Refining a nanobody against a phage major tail protein

The target is a TP901-1 family phage major tail protein from Lactobacillales, possibly a single domain of it: MAEAQKGIDVIWLFRLIEEEGTENAFKIAFQTEGELTETRDADSVATKDGSIRIPGALETEGSMTAIYSKNDPNDKKLREALRKGAKVGFWELDSAETNELGKYAATYYEGYVTERNKSFGAEDATEIEYTYSMEGEGQDGYATLSEEIERVVQYAFKDTTPVTGVPEG

The starting binder is a 118-residue nanobody: EVQLQASGGGLVQPGGSLRLSCAASGITFGNYDMSWYRQAPGKQREVVATIGVFGATKYQDSVEGRFTISRDMAKNTVYLQMNSLKPEDTAVYFCNALGFPPNNGEYWGQGTQVTVSS

Backbone model:
């Protein structure tokens, strides 16, 4: 059974593999939701002695939803990566788990952006959602965040809670 | 072969400034957290400043506002600008590269001595 990781504690960070020698990894501002799903099916196969189960390949997919920021250069980078099929490095970062050096638990994946969904409503902020498919298993580690990024994560947490009277979708 | 070469230490009066450099070969900085550590006589090695794979910087409380870590990816060099130096900053300073993704490994440079005294 696939296991989805949800919550305002998790953020996604990105970098095009072609840019890893020249650019920092980046985030999309105002992330409200993220997911990682790992799935492995087990097919039943009939034999002369009865049915057995054969495990399939591991499939890993991620997604990220954010309130759309007009003219965000990082959104432009991910949109371009989708359009040209560029390989992307993805960090799934858990802002609630730190080590003794104050670094945040994160898992690194490589893969491709496969879908971009932009939704608009007359009275709601525009949302953007990216879906991505990963190659191989993730690598667990610890990442350094700035105080600015830490503030944005905590601010988004407060903005998305029911305290504002807006139900989360 | 990975090599980290730290330089720029020296003797300076209190209130003075120094700039440490750590030139790296055999790694790509974008895949490493780069840190400066220091070790004073009789004390444990401690992290002073870090610049991460995302470009984020973090500082030990005692140096924040006085020290600045930066990097030049084109020159594959990380810097520590140390201003308003105090005698308590006297130590051997080491540069460190810690991979993220973790499979990239961890490397240490040779130390450079910083001495702050009248």
């Amino acid at each position: 059974m696939a296991e989805a990781q949800k919550g305002i504690d998790v953020i996604w960070l990105f970098r095009l593999i072609e840019e890893e020698g020249t650019e920092n990894a980046f985030k999309i501002a105002f992330q409200t939701e993220g997911e990682l799903t790992e799935t492995r099916d087990a097919d039943s196969v009939a034999t002369k002695d009865g049915s057995i189960r054969i495990p399939g390949a591991l499939e890993t997919e991620g997604s990220m939803t954010a309130i759309y920021s007009k003219n965000d250069p990082n959104d432009k980078k991910l949109r371009e990566a989708l359009r040209k099929g560029a390989k992307v490095g993805f960090w799934e970062l858990d802002s609630a788990e730190t080590n003794e050096l104050g670094k945040y638990a994160a898992t690194y994946y490589e893969g491709y952006v496969t879908e971009r969904n932009k939704s608009f409503g007359a009275e709601d902020a525009t949302e953007i959602e990216y879906t991505y498919s990963m190659e191989g298993e993730g690598q667990d580690g610890y990442a350094t965040l700035s105080e600015e990024i830490e503030r944005v994560v905590q601010y988004a947490f407060k903005d998305t809670t029911p305290v504002t009277g807006v139900p989360e979708g | 072969e990975v090599q980290l070469q730290a330089s720029g230490g020296g003797l300076v009066q209190p209130g003075g400034s120094l700039r440490l450099s750590c030139a790296a070969s055999g790694i790509t900085f974008g895949n490493y957290d780069m840190s400066w550590y220091r070790q004073a006589p009789g004390k444990q090695r401690e992290v002073v400043a870090t610049i991460g794979v995302f470009g984020a910087t973090k500082y030990q409380d005692s140096v924040e506002g006085r020290f600045t870590i930066s990097r030049d990816m084109a020159k594959n060099t990380v810097y520590l600008q140390m201003n308003s130096l105090k005698p308590e900053d006297t130590a051997v300073y080491f540069c460190n590269a810690l991979g993220f993704p973790p499979n990239n490994g961890e490397y240490w440079g040779q130390g450079t001595q910083v001495t702050v005294s009248s």

The site is made of strands and their connecting loops. The binder's CDR1 meets target Arg15 and Glu20, CDR2 lies against Ala25, Trp91 and residues 143 to 146, and CDR3 covers Tyr108 and residues 139 to 141. Numbering is sequential along each chain and follows no antibody scheme. All structures and binding outcomes are computed, and none has experimental support. Each round alters the baseline, the best design so far.

Round 1. N31M seems not to matter for predicted binding, and the baseline stands. In CDR1, Asn31 hydrogen-bonds to target Arg15 and Glu20, whereas methionine packs against Glu20 and Tyr108. The added packing may offset the lost polar bonds.

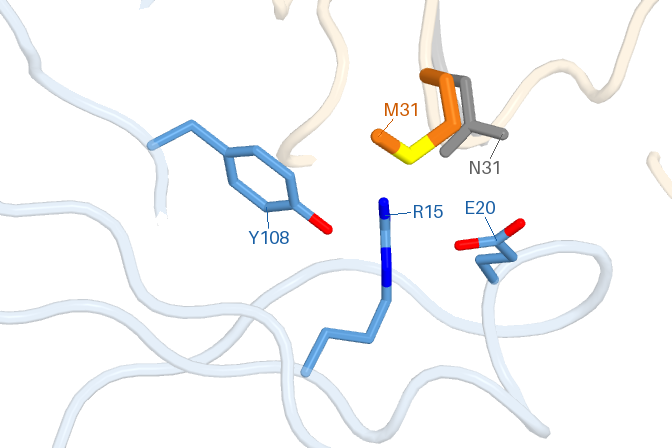
N31M beside target Arg15, Glu20 and Tyr108, with the old side chain gray, the new one orange and target residues blue. Throughout, dashed lines are the polar contacts of just the one model drawn; the text goes by what most predictions agree on, which may be fewer bonds.

Round 2. Against the baseline, G52N+V53I+F100W loses on predicted binding and is dropped. In CDR2, Gly52 grazes target Thr144 and Val53 bonds backbone to backbone with Ala25, while CDR3's Phe100 rests on Trp91, Ala106, Tyr108 and Gly141. All three positions grow larger, but the variant has no reliable pose and no single substitution can be blamed.

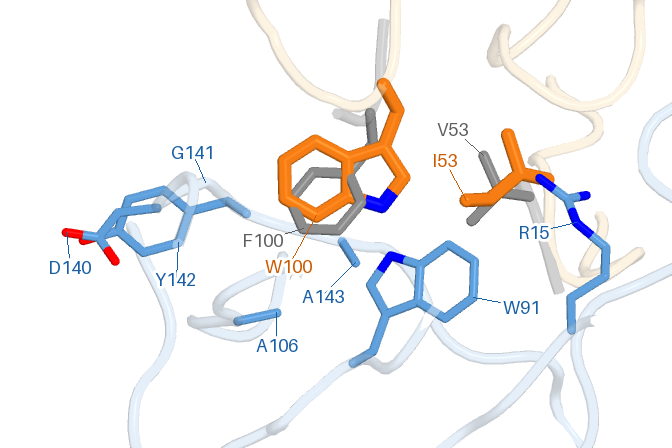
F100W and V53I with target Arg15, Trp91, Ala106 and residues 140 to 143.

Round 3. A56E is predicted to benefit binding and becomes the baseline. Ala56 in CDR2 packs against target Thr144, Leu145 and Ser146. Glutamate gives up Thr144 but reaches Ile149 and hydrogen-bonds to Ser146, a polar partner that alanine's methyl group cannot satisfy. Nearby, binder Val53 gains contact with target Trp91, and Phe54 with Leu93.

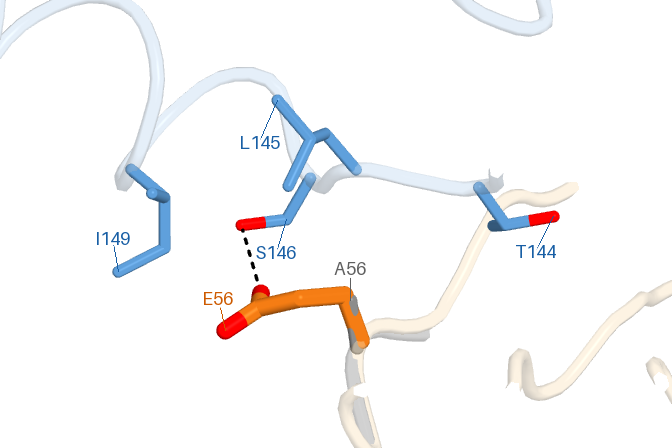
A56E with target Thr144, Leu145, Ser146 and Ile149.

Round 4. F54N seems to hurt predicted binding severely and is rejected. The CDR2 phenylalanine sits among target Leu13, Ala25, Trp91, Leu93, Ala143 and Leu145. With asparagine, no dependable pose emerges, probably because a small polar amide is a poor filling for this hydrophobic pocket.

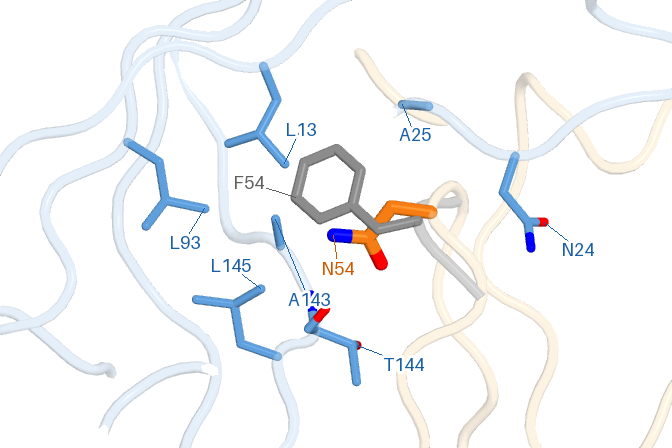
F54N overlaid on the earlier pose, near target Leu13, Ala25, Leu93, Ala143 and Leu145.

Round 5. L98D+F100W+N103S wins by a wide margin on predicted binding, and all three CDR3 substitutions enter the baseline. Trp100 keeps phenylalanine's contacts with target Trp91, Tyr108 and residues 141 to 143, though not Ala106. Ser103 preserves asparagine's hydrogen bonding to target Gln139 without its packing. Asp98, like leucine, only brushes target Lys103.

Elsewhere, framework Val47 gains target Leu101, while binder Phe54 loses Leu93 and Ala143, and Glu56 loses Ile149. The broader indole ring or a more complementary charge near target Lys103 might help, but the contacts do not explain so large a gain, and no substitution is isolated.

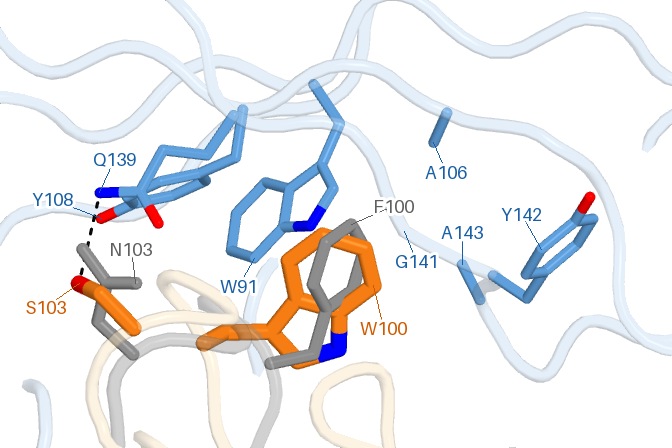
F100W and N103S with target Trp91, Tyr108, Gln139 and residues 141 to 143.

Round 6. Relative to the baseline, P101L is predicted to be highly detrimental and is discarded. Pro101 in CDR3 lies against target Tyr108 and Gln139, and the leucine variant cannot be placed with confidence. Proline restricts the backbone, so it may hold the loop in a shape that leucine cannot maintain.

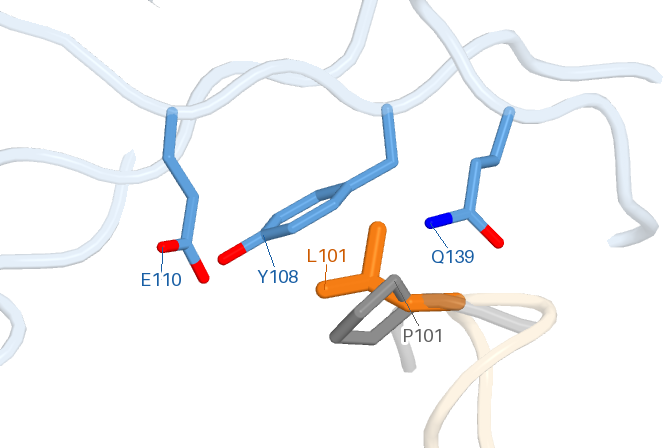
P101L overlaid on the earlier pose, with target Tyr108, Glu110 and Gln139.

Round 7. G55T appears to damage predicted binding badly and is not kept. Gly55 in CDR2 makes only glancing contact with target Asn24, yet threonine leaves the pose uncertain. Glycine can adopt backbone angles that other residues resist, and the loop may need these beside Phe54.

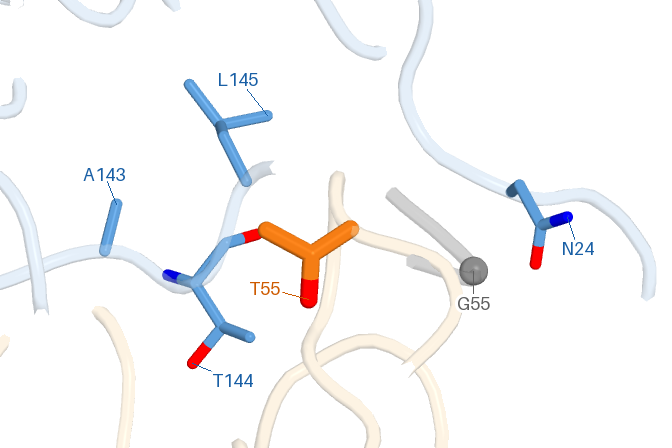
G55T overlaid on the earlier pose, with target Asn24 and residues 143 to 145.

Round 8. G55K loses heavily to the baseline on predicted binding. Lysine packs on target Asn24 more fully than glycine, and binder Glu56 regains Ile149. However, Glu56 loses its bond to the Ser146 backbone, and framework Met73 leaves target Glu23. A side chain here seems to disturb neighboring contacts.

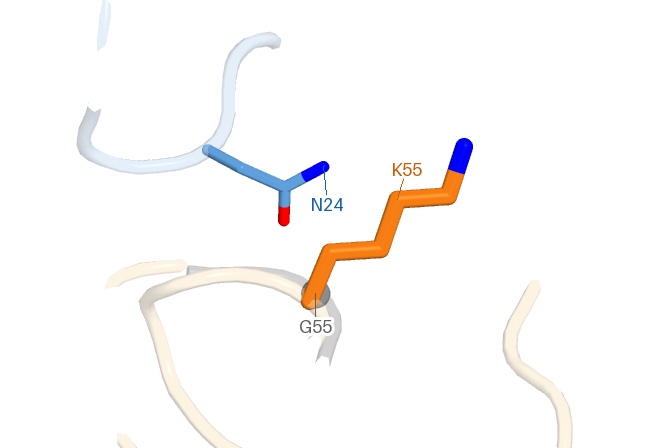
G55K beside target Asn24.

Round 9. G55S is predicted to be detrimental, though less severely, and is also set aside. Serine packs against target Asn24, but binder Val47 and Met73 part from target Leu101 and Glu23, respectively. Even a small side chain may be enough to shift how the binder sits.

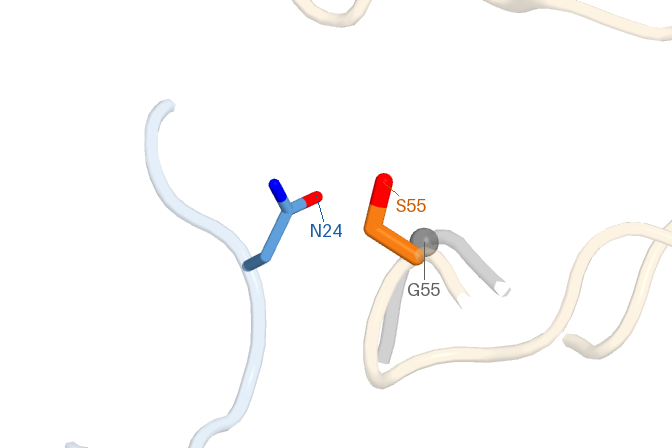
G55S beside target Asn24.

Round 10. G52L seems to harm predicted binding greatly, leaving the baseline in place. Gly52 lies just within reach of target Thr144, and leucine yields no trustworthy pose. CDR2 may lack room for a side chain here, which would also fit the loss in round 2, where G52N was present.

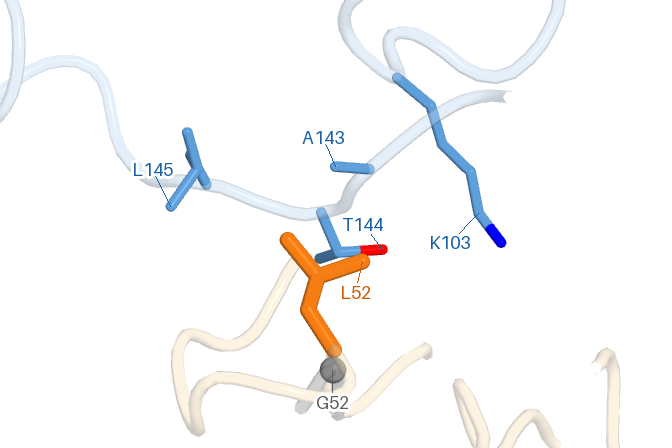
G52L overlaid on the earlier pose, with target Lys103 and residues 143 to 145.

Round 11. Against the baseline, N31Q roughly ties on predicted binding and is not adopted. The longer amide still bonds to and packs on target Glu20 but lets go of Arg15. Meanwhile, the binder's Trp100 backbone bonds to Arg15, and Val53 packs on target Ala25. As with methionine, gains and losses appear to balance.

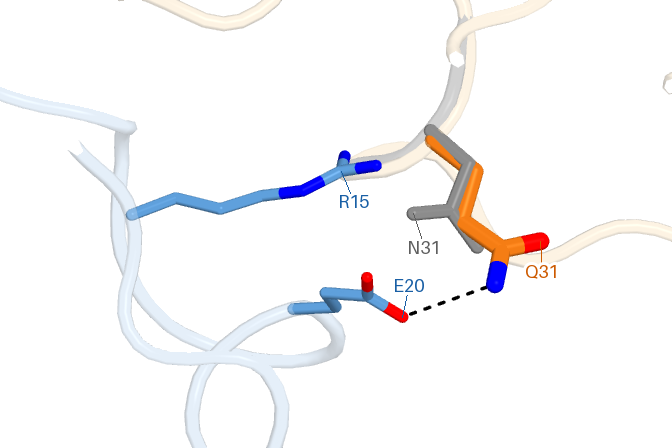
N31Q with target Arg15 and Glu20.

Round 12. E56D is predicted to be beneficial for binding and becomes the baseline. Aspartate keeps glutamate's packing on target Leu145 and its hydrogen bonding to Ser146, backbone included. It adds packing on Ser146 and a salt bridge with target Lys27. The shorter side chain seems to position the same charge better.

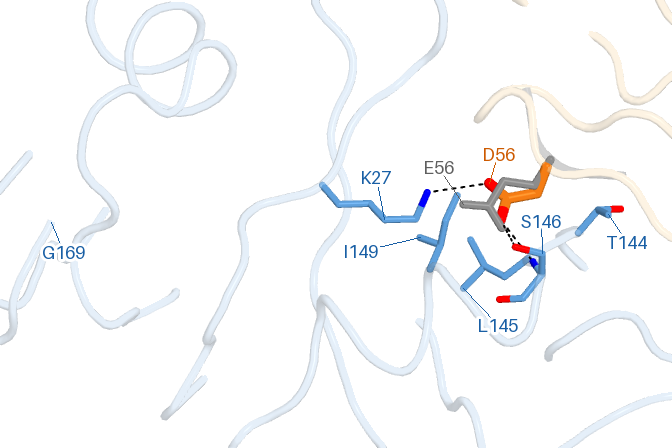
E56D with target Lys27, Thr144, Leu145, Ser146 and Ile149.

Round 13. G55P seems to hurt predicted binding sharply and is rejected. Where glycine skims target Asn24, proline gives no settled pose. Its ring locks the backbone, so the result fits the idea that CDR2 needs glycine's conformational freedom.

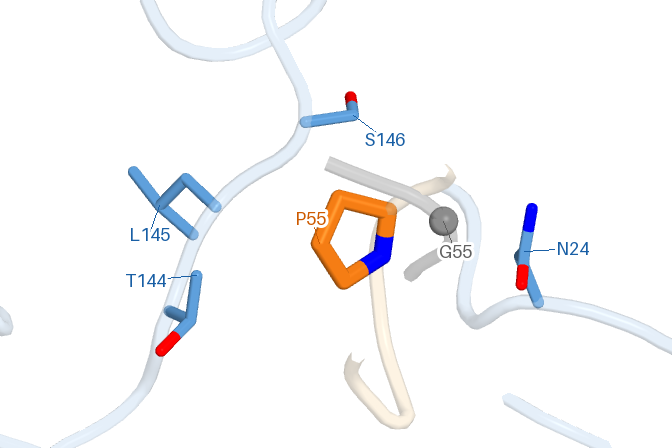
G55P overlaid on the earlier pose, with target Asn24 and residues 144 to 146.

Round 14. P101S loses to the baseline on predicted binding. Proline's packing on target Tyr108 disappears, and serine makes only slight contact with Gln139. Binder Ser103 also loses its hydrogen bonding to Gln139. Since both leucine and serine fall short, the proline ring probably organizes the loop as well as touching the target.

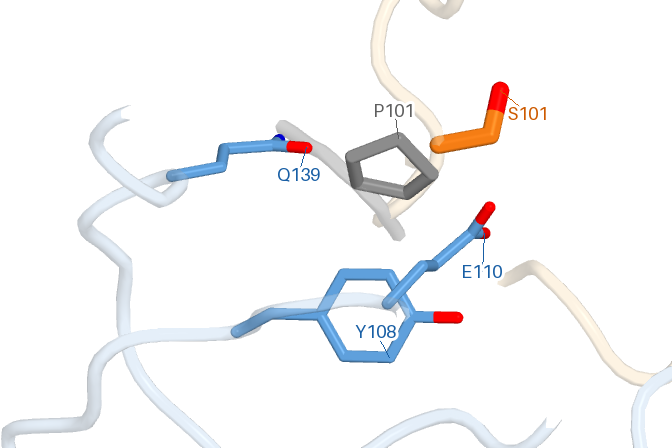
P101S with target Tyr108, Glu110 and Gln139.

Round 15. N31K+G55P+K58L is predicted to be strongly detrimental and is dropped. Lys31 trades asparagine's bonds to target Arg15 and Glu20 for a salt bridge with Glu20, and Pro55 packs on target Asn24. In CDR2, Leu58 loses lysine's bond to the target Gly102 backbone but packs on Gly102, Lys103 and Thr144. Binder Met73 leaves target Glu23. G55P alone causes a large loss, so the other substitutions cannot be judged.

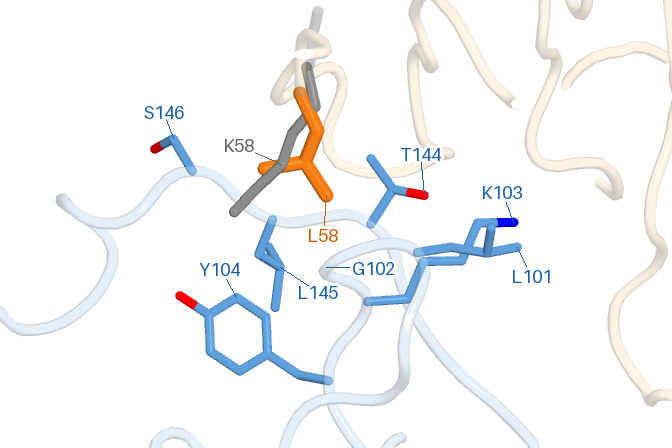
K58L with target residues 101 to 104 and 144 to 146.

Round 16. G55P+W100G+P102G appears to weaken predicted binding drastically and is discarded. Besides replacing Gly55, it removes the indole that covers target Trp91 and Tyr108 and the proline that rests on Gln139. No reliable pose remains. Lost packing and a looser CDR3 may contribute, but G55P could account for the result.

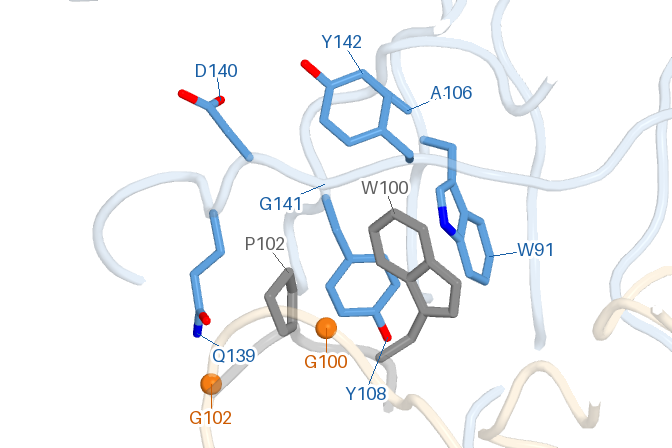
W100G and P102G overlaid on the earlier pose, with target Trp91, Tyr108 and residues 139 to 142.

Round 17. G30Q+P101I+P102T falls far behind the baseline on predicted binding. In CDR1, the Gly30 backbone bonds to target Arg15 and Glu20, while the CDR3 prolines pack on Tyr108 and Gln139. The variant's pose is uncertain. Losing Pro101 is a plausible cause, given rounds 6 and 14, but the effects cannot be separated.

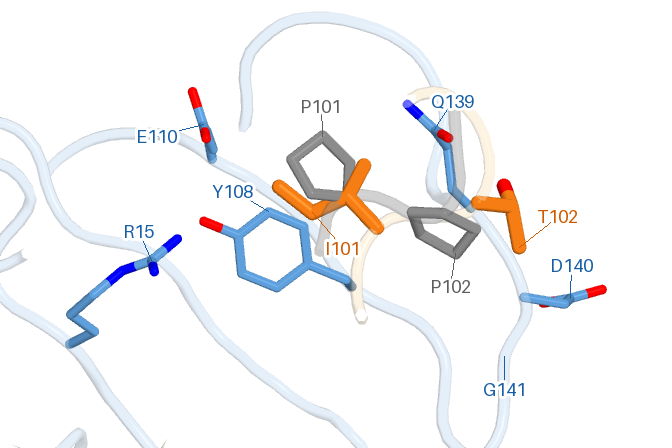
P101I and P102T overlaid on the earlier pose, with target Arg15, Tyr108, Glu110 and residues 139 to 141.

Round 18. P102L is predicted to be detrimental to binding and is not kept. Proline packs on target Gln139, whereas leucine only skims residues 139 to 141. Binder Trp100 gains target Ala106 and Pro101 gains Gln139, but Ser103 loses its backbone bond to Gln139 and Asn31 its packing on Glu20. This proline, too, may help set the loop's shape.

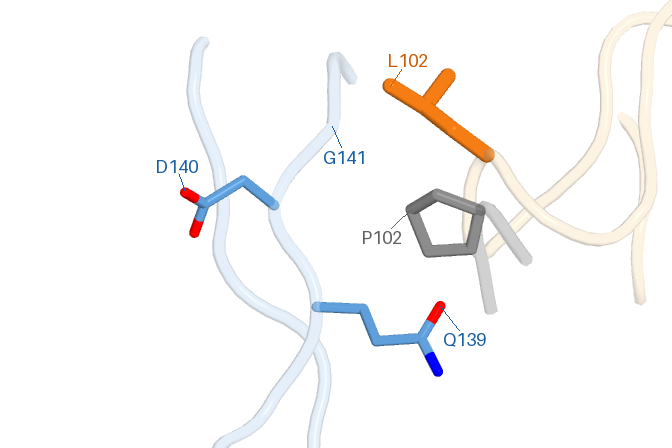
P102L with target Gln139, Asp140 and Gly141.

The best design is the baseline from round 12, which carries A56D+L98D+F100W+N103S. Its interface is modelled with confidence, and it is predicted to bind far better than the starting nanobody.

Its sequence is: EVQLQASGGGLVQPGGSLRLSCAASGITFGNYDMSWYRQAPGKQREVVATIGVFGDTKYQDSVEGRFTISRDMAKNTVYLQMNSLKPEDTAVYFCNADGWPPSNGEYWGQGTQVTVSS

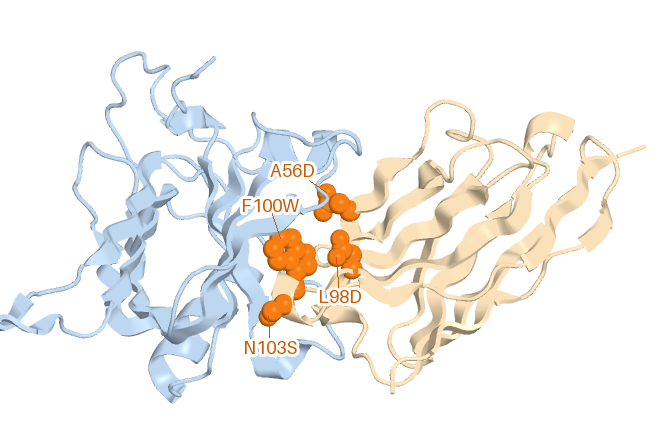
The final complex, with the target pale blue, the binder pale orange and side chains that differ from the start as orange spheres.

For this target, the predictions favor aromatic anchors on either side of target Trp91. Binder Phe54 fills the hydrophobic pocket toward Leu13, Ala25 and Leu145, where a small polar residue fares badly. Trp100 covers Tyr108 and residues 141 to 143, and is supported as a set with Asp98 and Ser103. Position 56 favors an acid, preferably aspartate, facing target Ser146 and Lys27. Binder Asp33 pairs with target Lys103 and Thr144, though it is never varied, and position 31 accepts asparagine, glutamine or methionine beside target Glu20.

The predictions also favor keeping the residues that appear to shape the binder's loops: glycine at 52 and 55, and proline at 101 and 102. Avoid adding side chains at those glycines or replacing those prolines, even where a substitution offers a new contact.